Designing an antibody against gamma-glutamylcyclotransferase

An arginine, set between a proline and a glycine in a loop, is the landmark of this site on gamma-glutamylcyclotransferase from Pseudomonadota. The binder is an antibody Fv, made of heavy-chain and light-chain variable domains. Nothing here is measured: every structure and every effect on binding comes from a predictive model.

Target sequence: MNDRLFVYGTLLPGSPHPLARRLAAESDDLGPAQVPGLLYDLGGYPGLRHQPGTPARVQGRLLRLHDPGRSLPWLDAYEGCSPRDPRPHEYRRVELPVQTAQGDRVTAWAWLWQGLPRGRLIAGGDWLASVSRGES

Starting Fv: VH: QVQLQQPGAELVKPGASVKLSCKASGYTFTYFNMNWVKQRPGQGLEWIGNIVSYEDETHYNEKFKNKATLTVDTSSSTAYMQLSSLTSDDSAVYYCANYDTYDGYWGQGTLVTVSA VL: DIVMTQAAPSVPVTPGESVSISCRSSKSLVLTKGGTYLYWFLQRPGQSPQLLIYRASNRYSGVPDRFSGSGSGTAFTLRISRVEAEDVGVYYCLQDTRYPDTFGAGTKLELK

Backbone model:
């Protein structure tokens, strides 16, 4: 089972969300990474739309899960795409290629937004930067 | 400040087509979403469709699928809606609107009058 | 399609009164992480709509604090405390959770 995870939102290291701390305890932070795509501000949380052909990039981090069989089920529940969550699911877990800061291309798990494309993109694809600038 | 500029009025004959414009300013213009909304005199608001340039997608209310065609010129930050085979039922004010998770901007509307 | 219902087509009001305007959806508008894409717009006579409330309960910048939105799921309320003459017009709710986007039929606020 793939142990690589790409995080880009509320589960980023340094996020105040309690589950970000749980994820940090269950993983190693392998550093900055990015994917081609669009990052939507869904109203206090982001949604990633993967677009391999776009020049736009979504900024995040690559993690190595200590035990993907333990971590992925609760991550799916948090994202609302566990087998018990009602359909249609708003997020879908996929494997996708991630570009690391070292120039490597790594296949990692990520959750993609499946809802309507909302009208506000996050400039630069950087969730924490957008939150720290303030939702004025 | 975001502004959506629409021409005030169009007078057209039955059976003709008209192409309505909506020029956006005060916005990052590489990609944008634009909704189009119909309002007949004294009536409510009806969503026609949108163009989501971020995704290169166009979505239509089924009621308007064979009436309206939505396009965008990103270089001029202008959205267009073409209405075809006009009848008196198409006489209305047509708005362009950008509404999202934090904002909602509307043009002033274009009054389309279909008259012989 | 999600049907948006504003049961009252008009509400007569005396300036200084408080009023509430209802909007109900035929399906829940709540997303997995709690997002609710429900808007309130005011259309004053002869004008285009203007945003009052976004995501059910957030007052748009520049909207007076006598306007407030509440509700979740399928039932939503716009409350206007101490109505002023400038508040006359038609109030629409809108959802854009699922295509097609749908508006309520509108509720006209009228002076008695």
């Amino acid at each position: 089972m793939n142990d690589r995870l790409f995080v880009y939102g509320t589960l980023l290291p340094g996020s105040p969300h309690p589950l970000a701390r749980r994820l940090a305890a269950e993983s190693d932070d392998l550093g900055p990474a990015q994917v081609p795509g669009l990052l939507y501000d869904l109203g206090g949380y982001p949604g990633l739309r993967h677009q391999p052909g776009t020049p736009a990039r979504v900024q995040g981090r690559l993690l190595r899960l200590h035990d993907p069989g333990r971590s992925l089920p609760w991550l799916d529940a948090y994202e609302g795409c566990s087998p018990r969550d009602p359909r249609p699911h708003e997020y879908r877990r996929v494997e996708l290629p991630v570009q690391t800061a070292q120039g490597d291309r790594v296949t990692a798990w990520a959750w993609l937004w499946q809802g309507l494309p909302r009208g506000r993109l996050i400039a630069g694809g950087d969730w924490l930067a957008s939150v720290s600038r303030g939702e004025s | 400040q975001v502004q959506l500029q629409q021409p005030g009025a169009e007078l057209v004959k039955p059976g003709a087509s008209v192409k309505l414009s909506c020029k956006a300013s005060g916005y990052t213009f590489t990609y944008f979403n634009m909704n189009w909304v119909k309002q007949r005199p004294g009536q409510g608001l009806e969503w026609i469709g949108n163009i989501v340039s971020y995704e290169d997608e166009t979505h239509y209310n089924e009621k308007f699928k064979n009436k309206a065609t939505l396009t965008v010129d990103t270089s001029s930050s202008t959205a267009y809606m073409q209405l075809s085979s006009l009848t008196s039922d198409d006489s209305a004010v047509y708005y362009c609107a950008n509404y999202d998770t934090y904002d909602g901007y509307w043009g002033q509307g274009t009054l389309v009058t279909v008259s012989a | 399609d999600i049907v948006m219902t504003q049961a009252a087509p008009s509400v007569p009001v005396t300036p200084g009164e408080s009023v509430s305007i209802s909007c109900r959806s035929s399906k829940s508008l709540v997303l997995t992480k709690g997002g609710t894409y429900l808007y309130w717009f005011l259309q004053r006579p002869g004008q285009s709509p203007q945003l009052l409330i976004y995501r059910a309960s957030n007052r748009y910048s520049g909207v007076p604090d006598r306007f407030s939105g509440s509700g979740s799921g399928t039932a939503f309320t716009l409350r206007i405390s101490r109505v002023e003459a400038e508040d006359v017009g038609v109030y629409y709710c809108l959802q854009d959770t699922r295509y097609p986007d749908t508006f309520g039929a509108g509720t006209k606020l009228e002076l008695k």

Residues are numbered sequentially along each chain, without an antibody numbering scheme. The arginine is target Arg118, and it begins in a salt bridge with light-chain Asp96. The heavy chain meets target Asp41, Arg49 and Arg120, while CDR-L1 reaches target Tyr45, Glu79 and Glu90. Each variant is made from the running best and compared with it.

1. Light-chain Arg98 to Ser is predicted to bind more weakly. This CDR-L3 arginine only grazes target Leu116, and serine brushes Leu116 and Arg118, so local contacts explain little. Farther off, light-chain Gly35 loses its backbone hydrogen bond to target Tyr45 and heavy-chain Tyr54 leaves target Tyr40, suggesting an indirect effect. The starting design remains the running best.

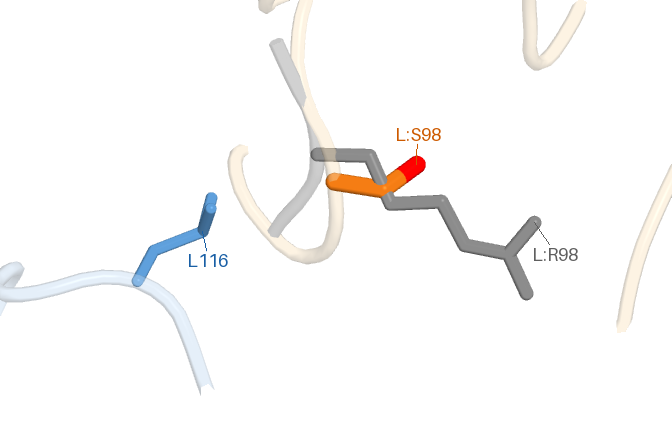
Light-chain Arg98 to Ser near target Leu116, with the old side chain in gray, the new one in orange and the target in blue. Each close-up shows one of several predicted models, with close polar atoms joined by dashes; the discussion ignores those that don't recur across predictions.

2. Light-chain Asp96 to Gly is computed to be favorable. The salt bridge from CDR-L3 to target Arg118 gives way to a backbone hydrogen bond, and heavy-chain Asn35 gains a hydrogen bond to the same arginine. Removing the side chain may let Arg118 settle better between the chains, so a salt bridge is not automatically the best option. Gly96 is carried forward.

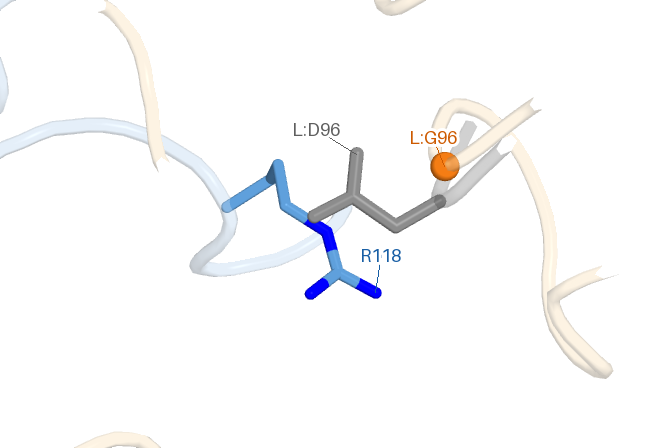
Light-chain Asp96 to Gly beside target Arg118.

3. With light-chain Arg55 to Tyr, predicted affinity falls sharply. The CDR-L2 arginine lies against target Gly43, whereas the tyrosine variant cannot be placed reliably on the target. A rigid ring may fit this loop less well than a flexible, charged chain, but there are no new contacts to confirm that. Arg55 stays.

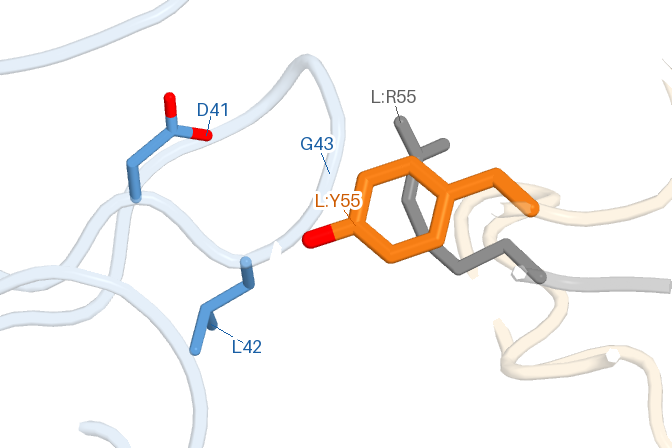
Light-chain Arg55 to Tyr, with target Asp41, Leu42 and Gly43.

4. Light-chain Tyr37 to Met together with light-chain Thr97 to Leu is expected to help. Tyr37 in CDR-L1 touches target Leu42 and Arg118 and hydrogen bonds to the Leu42 backbone, while methionine keeps only the Arg118 contact. Position 97 skims target Leu116 before and after. New hydrogen bonds join heavy-chain Tyr102 to the backbone of target Gly44, and the backbone of light-chain Gly34 to target Tyr45. The slimmer methionine may let these loops approach, though neither change is tested alone. Both enter the running best.

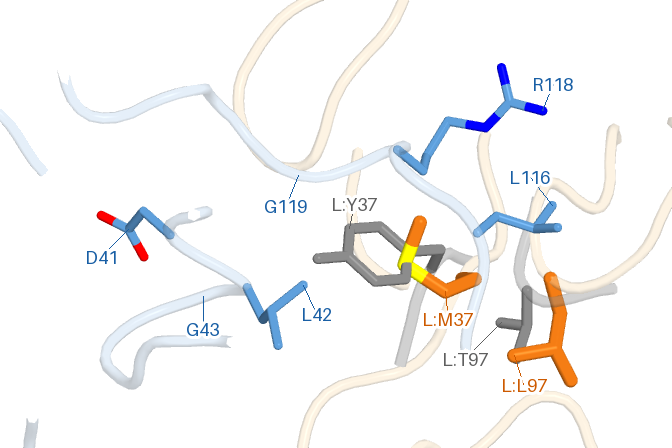
Light-chain Tyr37 to Met and Thr97 to Leu, with target Leu42, Leu116 and Arg118 among the residues shown.

5. The calculation strongly disfavors heavy-chain Thr101 to Gly combined with heavy-chain Asp103 to Asn. In CDR-H3, Thr101 hydrogen bonds to the backbone of target Asp41 and rests on Leu42, but glycine makes only glancing contact with target Arg118 through Arg120. Neutral Asn103 loses the salt bridge to Arg120 and finds no lasting partner. Either loss could be responsible, and the pair is dropped.

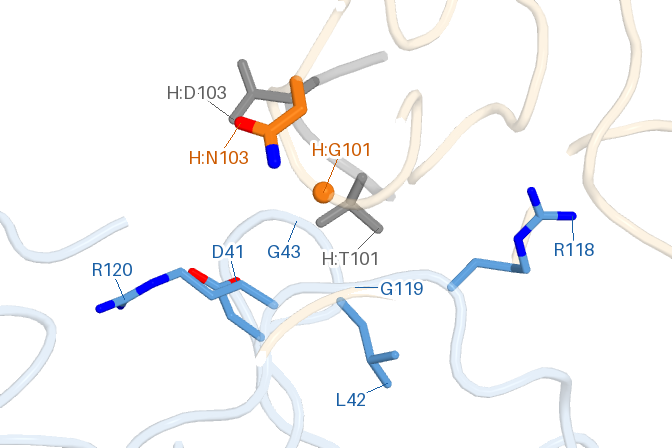
Heavy-chain Thr101 to Gly and Asp103 to Asn, with target Asp41, Leu42 and Arg120 among their neighbors.

6. Heavy-chain Tyr102 to Ser is predicted to bind much more weakly. The tyrosine lies against target Asp41 and Arg120 and hydrogen bonds to Asp41 and the Gly44 backbone. Serine holds none of these, and heavy-chain contacts with target Pro117 and Arg118 also disappear. A hydroxyl alone is apparently insufficient without the reach and surface of the ring. Tyr102 is retained.

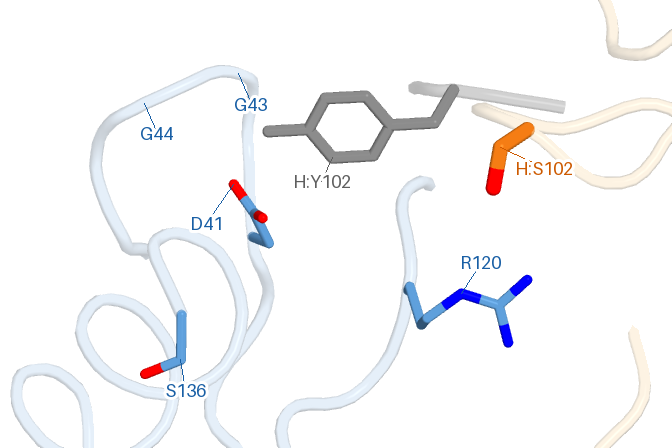
Heavy-chain Tyr102 to Ser, with target Asp41, Gly43, Gly44, Arg120 and Ser136.

7. Heavy-chain Tyr31 to Glu is expected to hurt badly. The CDR-H1 tyrosine rests against target Leu121, while glutamate forms a salt bridge with Arg120 and a backbone hydrogen bond with Leu121. Meanwhile, heavy-chain Asn35 and Tyr99 lose target Arg118. The new charge pair probably comes at the expense of the wider fit, and the running best stands.

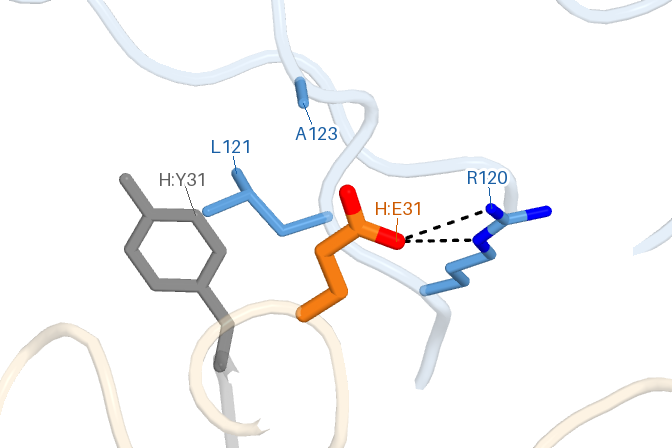
Heavy-chain Tyr31 to Glu near target Arg120, Leu121 and Ala123, with the old binder laid onto the new pose.

8. Predicted affinity falls steeply for heavy-chain Asp100 to Thr with light-chain Asp101 to Ile. The original aspartates form salt bridges with target Arg120 and Arg118, respectively, and the variant has no trustworthy bound structure. Removing the countercharges of these arginines is a plausible cause, although their shares cannot be separated. Both aspartates stay.

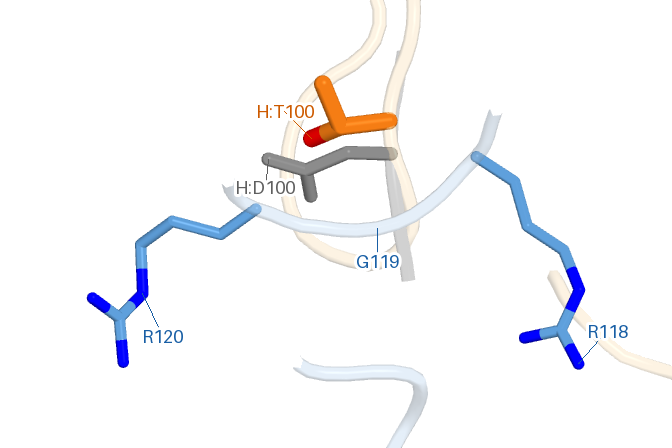
Heavy-chain Asp100 to Thr, with target Arg118, Gly119 and Arg120.

9. Heavy-chain Tyr54 to Trp plus heavy-chain Tyr99 to Phe is computed to be unfavorable. In CDR-H2, tryptophan keeps the tyrosine's contacts with target Tyr40 and Leu121, adds Leu38 and hydrogen bonds to Tyr40. Phe99 still lies against target Arg118, though light-chain Gly96 loses its hydrogen bond there. The contacts give no clear explanation, and neither change is kept.

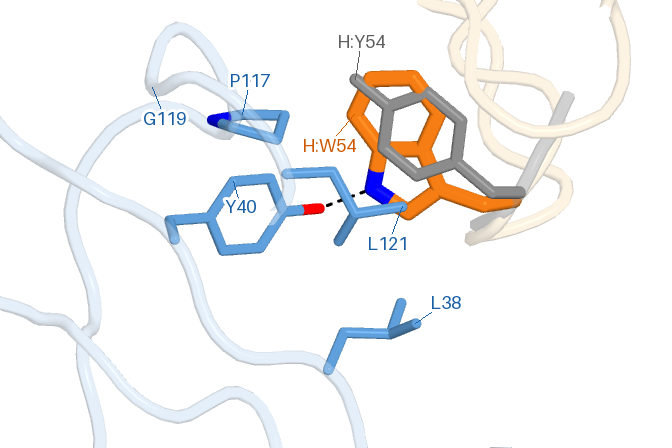
Heavy-chain Tyr54 to Trp, with target Leu38, Tyr40 and Leu121 among the residues shown.

10. Heavy-chain Glu57 to Phe with light-chain Arg98 to Gln is predicted to bind far more weakly. Phenylalanine trades the salt bridge with target Arg49 for contact with Pro117, and nearby heavy-chain Glu55 loses its hydrogen bond to target Gln51. Gln98, like the arginine, is at the fringe of target Leu116. The lost charge pair is a likely contributor, but position 98 may also matter. The running best is unchanged.

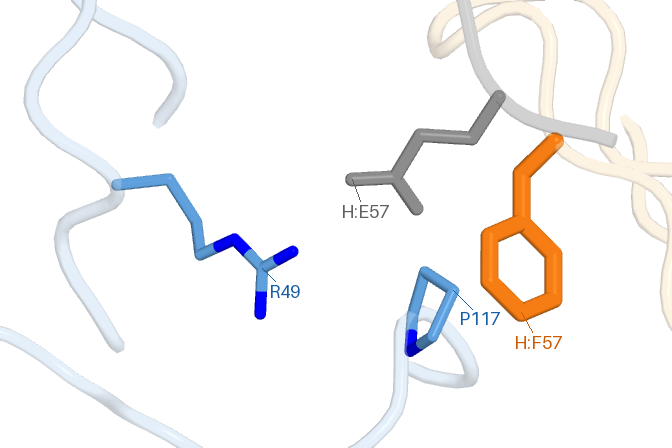
Heavy-chain Glu57 to Phe, with target Arg49 and Pro117.

11. Heavy-chain Asn33 to Asp with light-chain Thr32 to Val leaves predicted affinity about level. Asp33 exchanges a hydrogen bond to the backbone of target Pro117 for a salt bridge with Arg118, while heavy-chain Asn35 loses that arginine. Val32 keeps the backbone hydrogen bond to target Glu90 but replaces the hydroxyl's bond with packing. The changes may each be neutral or may cancel, and they are not adopted.

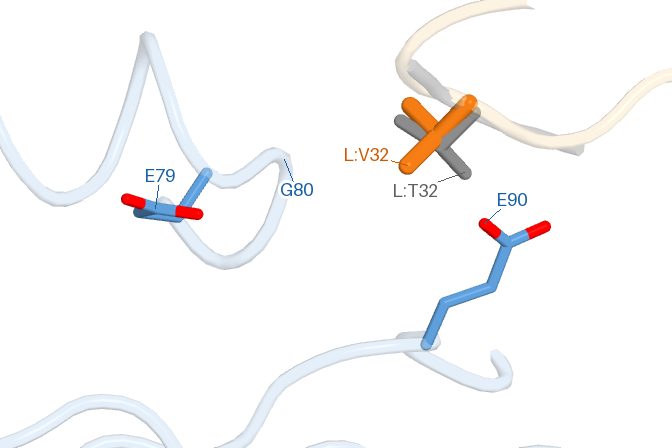
Light-chain Thr32 to Val, with target Glu79, Gly80 and Glu90.

12. Heavy-chain Glu55 to Gln with heavy-chain Thr101 to Arg is heavily disfavored by the calculation. Glu55 forms a salt bridge with target Arg49, hydrogen bonds to Tyr40 and Gln51, and touches Leu38 and Pro117. Glutamine removes its charge, while Arg101 brings bulk and positive charge near target Arg118 and Arg120. Either could be disruptive, but the variant's placement is too uncertain to tell. It is set aside.

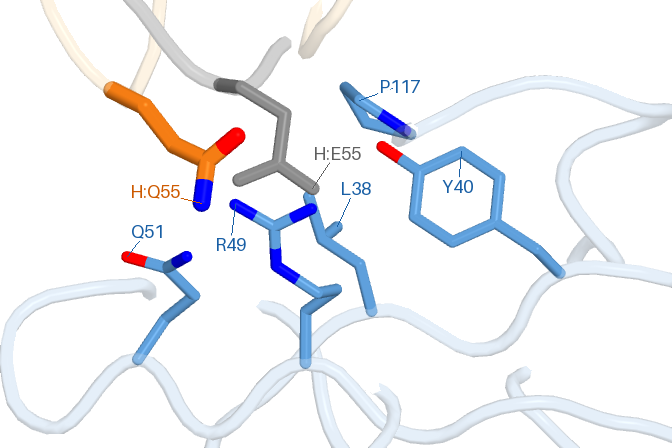
Heavy-chain Glu55 to Gln, with target Leu38, Tyr40, Arg49, Gln51 and Pro117.

13. Heavy-chain Thr101 to Val with light-chain Gly34 to Asp is computed to be very unfavorable. Valine resembles threonine in shape and touches target Leu42 and Gly43, but cannot make the hydrogen bond to the Asp41 backbone. Asp34 loses the glycine's backbone bond to target Tyr45. The Thr101 hydroxyl looks valuable, yet every replacement of it comes with a second change, so that remains an inference. Both original residues stay.

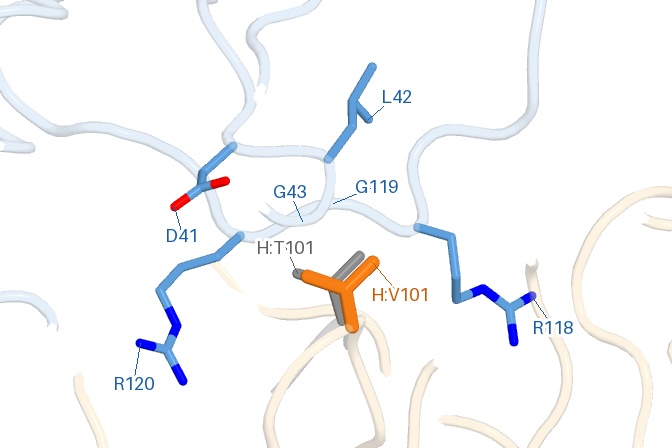
Heavy-chain Thr101 to Val, with target Asp41 through Gly43 and Arg118 through Arg120.

14. For heavy-chain Glu57 to Asn with light-chain Arg98 to Ser, predicted affinity falls a long way. Asparagine loses the salt bridge to target Arg49 with nothing in return, and Ser98 only brushes target Leu116. As in variant 10, heavy-chain Glu55 lets go of target Gln51. This suggests a need for acid at position 57, although Ser98 alone is also unfavorable in the starting design. The pair is discarded.

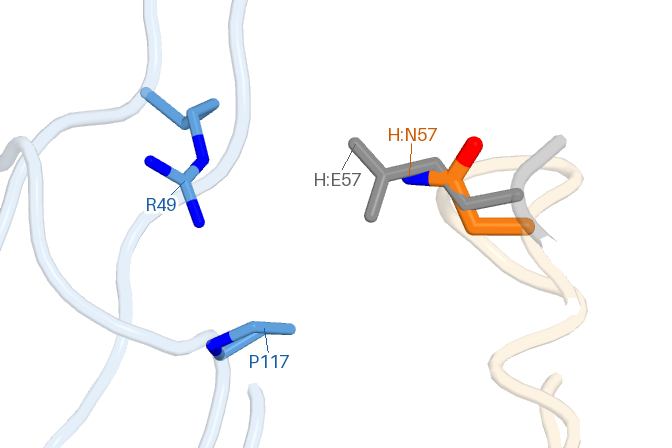
Heavy-chain Glu57 to Asn, with target Arg49 and Pro117.

15. Heavy-chain Phe29 to Ser with light-chain Gly35 to Ser is predicted to bind more tightly. Position 29 makes no persistent target contact in either form. Light-chain Ser35, unlike the glycine, hydrogen bonds to the backbone of target Leu42 and Gly43 and rests against Tyr45. Light-chain Gly34 and Gly96 lose their backbone bonds to the target. A small hydroxyl meeting exposed backbone is the likelier source of the gain, but it is not isolated. Both changes are kept.

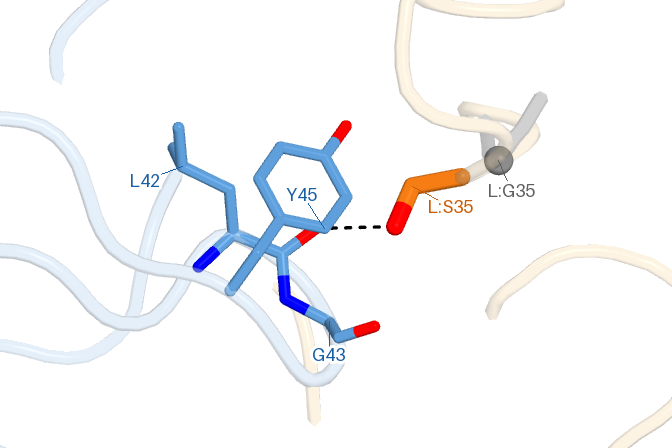
Light-chain Gly35 to Ser, with target Leu42, Gly43 and Tyr45.

Variant 15 is the best design overall, with a confidently modelled interface and predicted binding far tighter than at the start. It carries heavy-chain Phe29 to Ser and light-chain Gly35 to Ser, Tyr37 to Met, Asp96 to Gly and Thr97 to Leu.

Final Fv: VH: QVQLQQPGAELVKPGASVKLSCKASGYTSTYFNMNWVKQRPGQGLEWIGNIVSYEDETHYNEKFKNKATLTVDTSSSTAYMQLSSLTSDDSAVYYCANYDTYDGYWGQGTLVTVSA VL: DIVMTQAAPSVPVTPGESVSISCRSSKSLVLTKGSTMLYWFLQRPGQSPQLLIYRASNRYSGVPDRFSGSGSGTAFTLRISRVEAEDVGVYYCLQGLRYPDTFGAGTKLELK

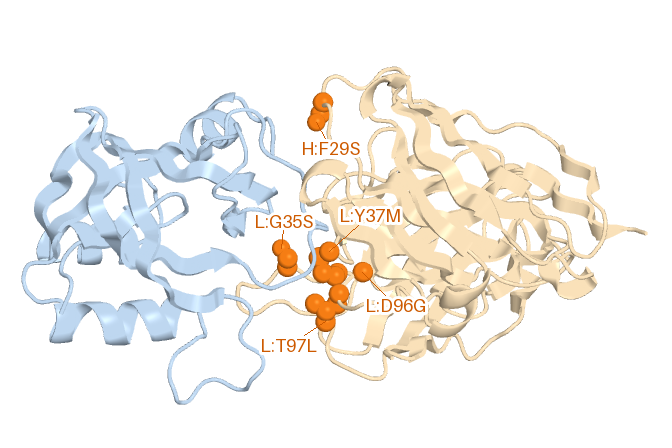
The whole final complex, with the target in pale blue, the binder in pale orange and side chains that differ from the start as orange spheres.

For this target, the predictions favor keeping the acids that face its arginines: heavy-chain Glu55 and Glu57 at Arg49, heavy-chain Asp100 and Asp103 at Arg120, and light-chain Asp101 at Arg118, though all are tested only in paired changes. Target Arg118 also seems to need room, with glycine at light-chain 96 and perhaps flexible methionine at light-chain 37. Along the target stretch from Asp41 to Tyr45, the favored design uses hydroxyls that reach the backbone: small ones at heavy-chain Thr101 and light-chain Ser35, and an aromatic one at heavy-chain Tyr102. CDR-L1 completes the interface, with Thr32 at target Glu90 and Lys33 at target Glu79.

The predictions argue against shrinking heavy-chain Tyr102, putting glutamate in place of heavy-chain Tyr31, or replacing light-chain Arg55 with tyrosine or Arg98 with serine. Extra salt bridges and larger rings bring no assured gain in predicted affinity, so each should be judged by what happens to the contacts around it.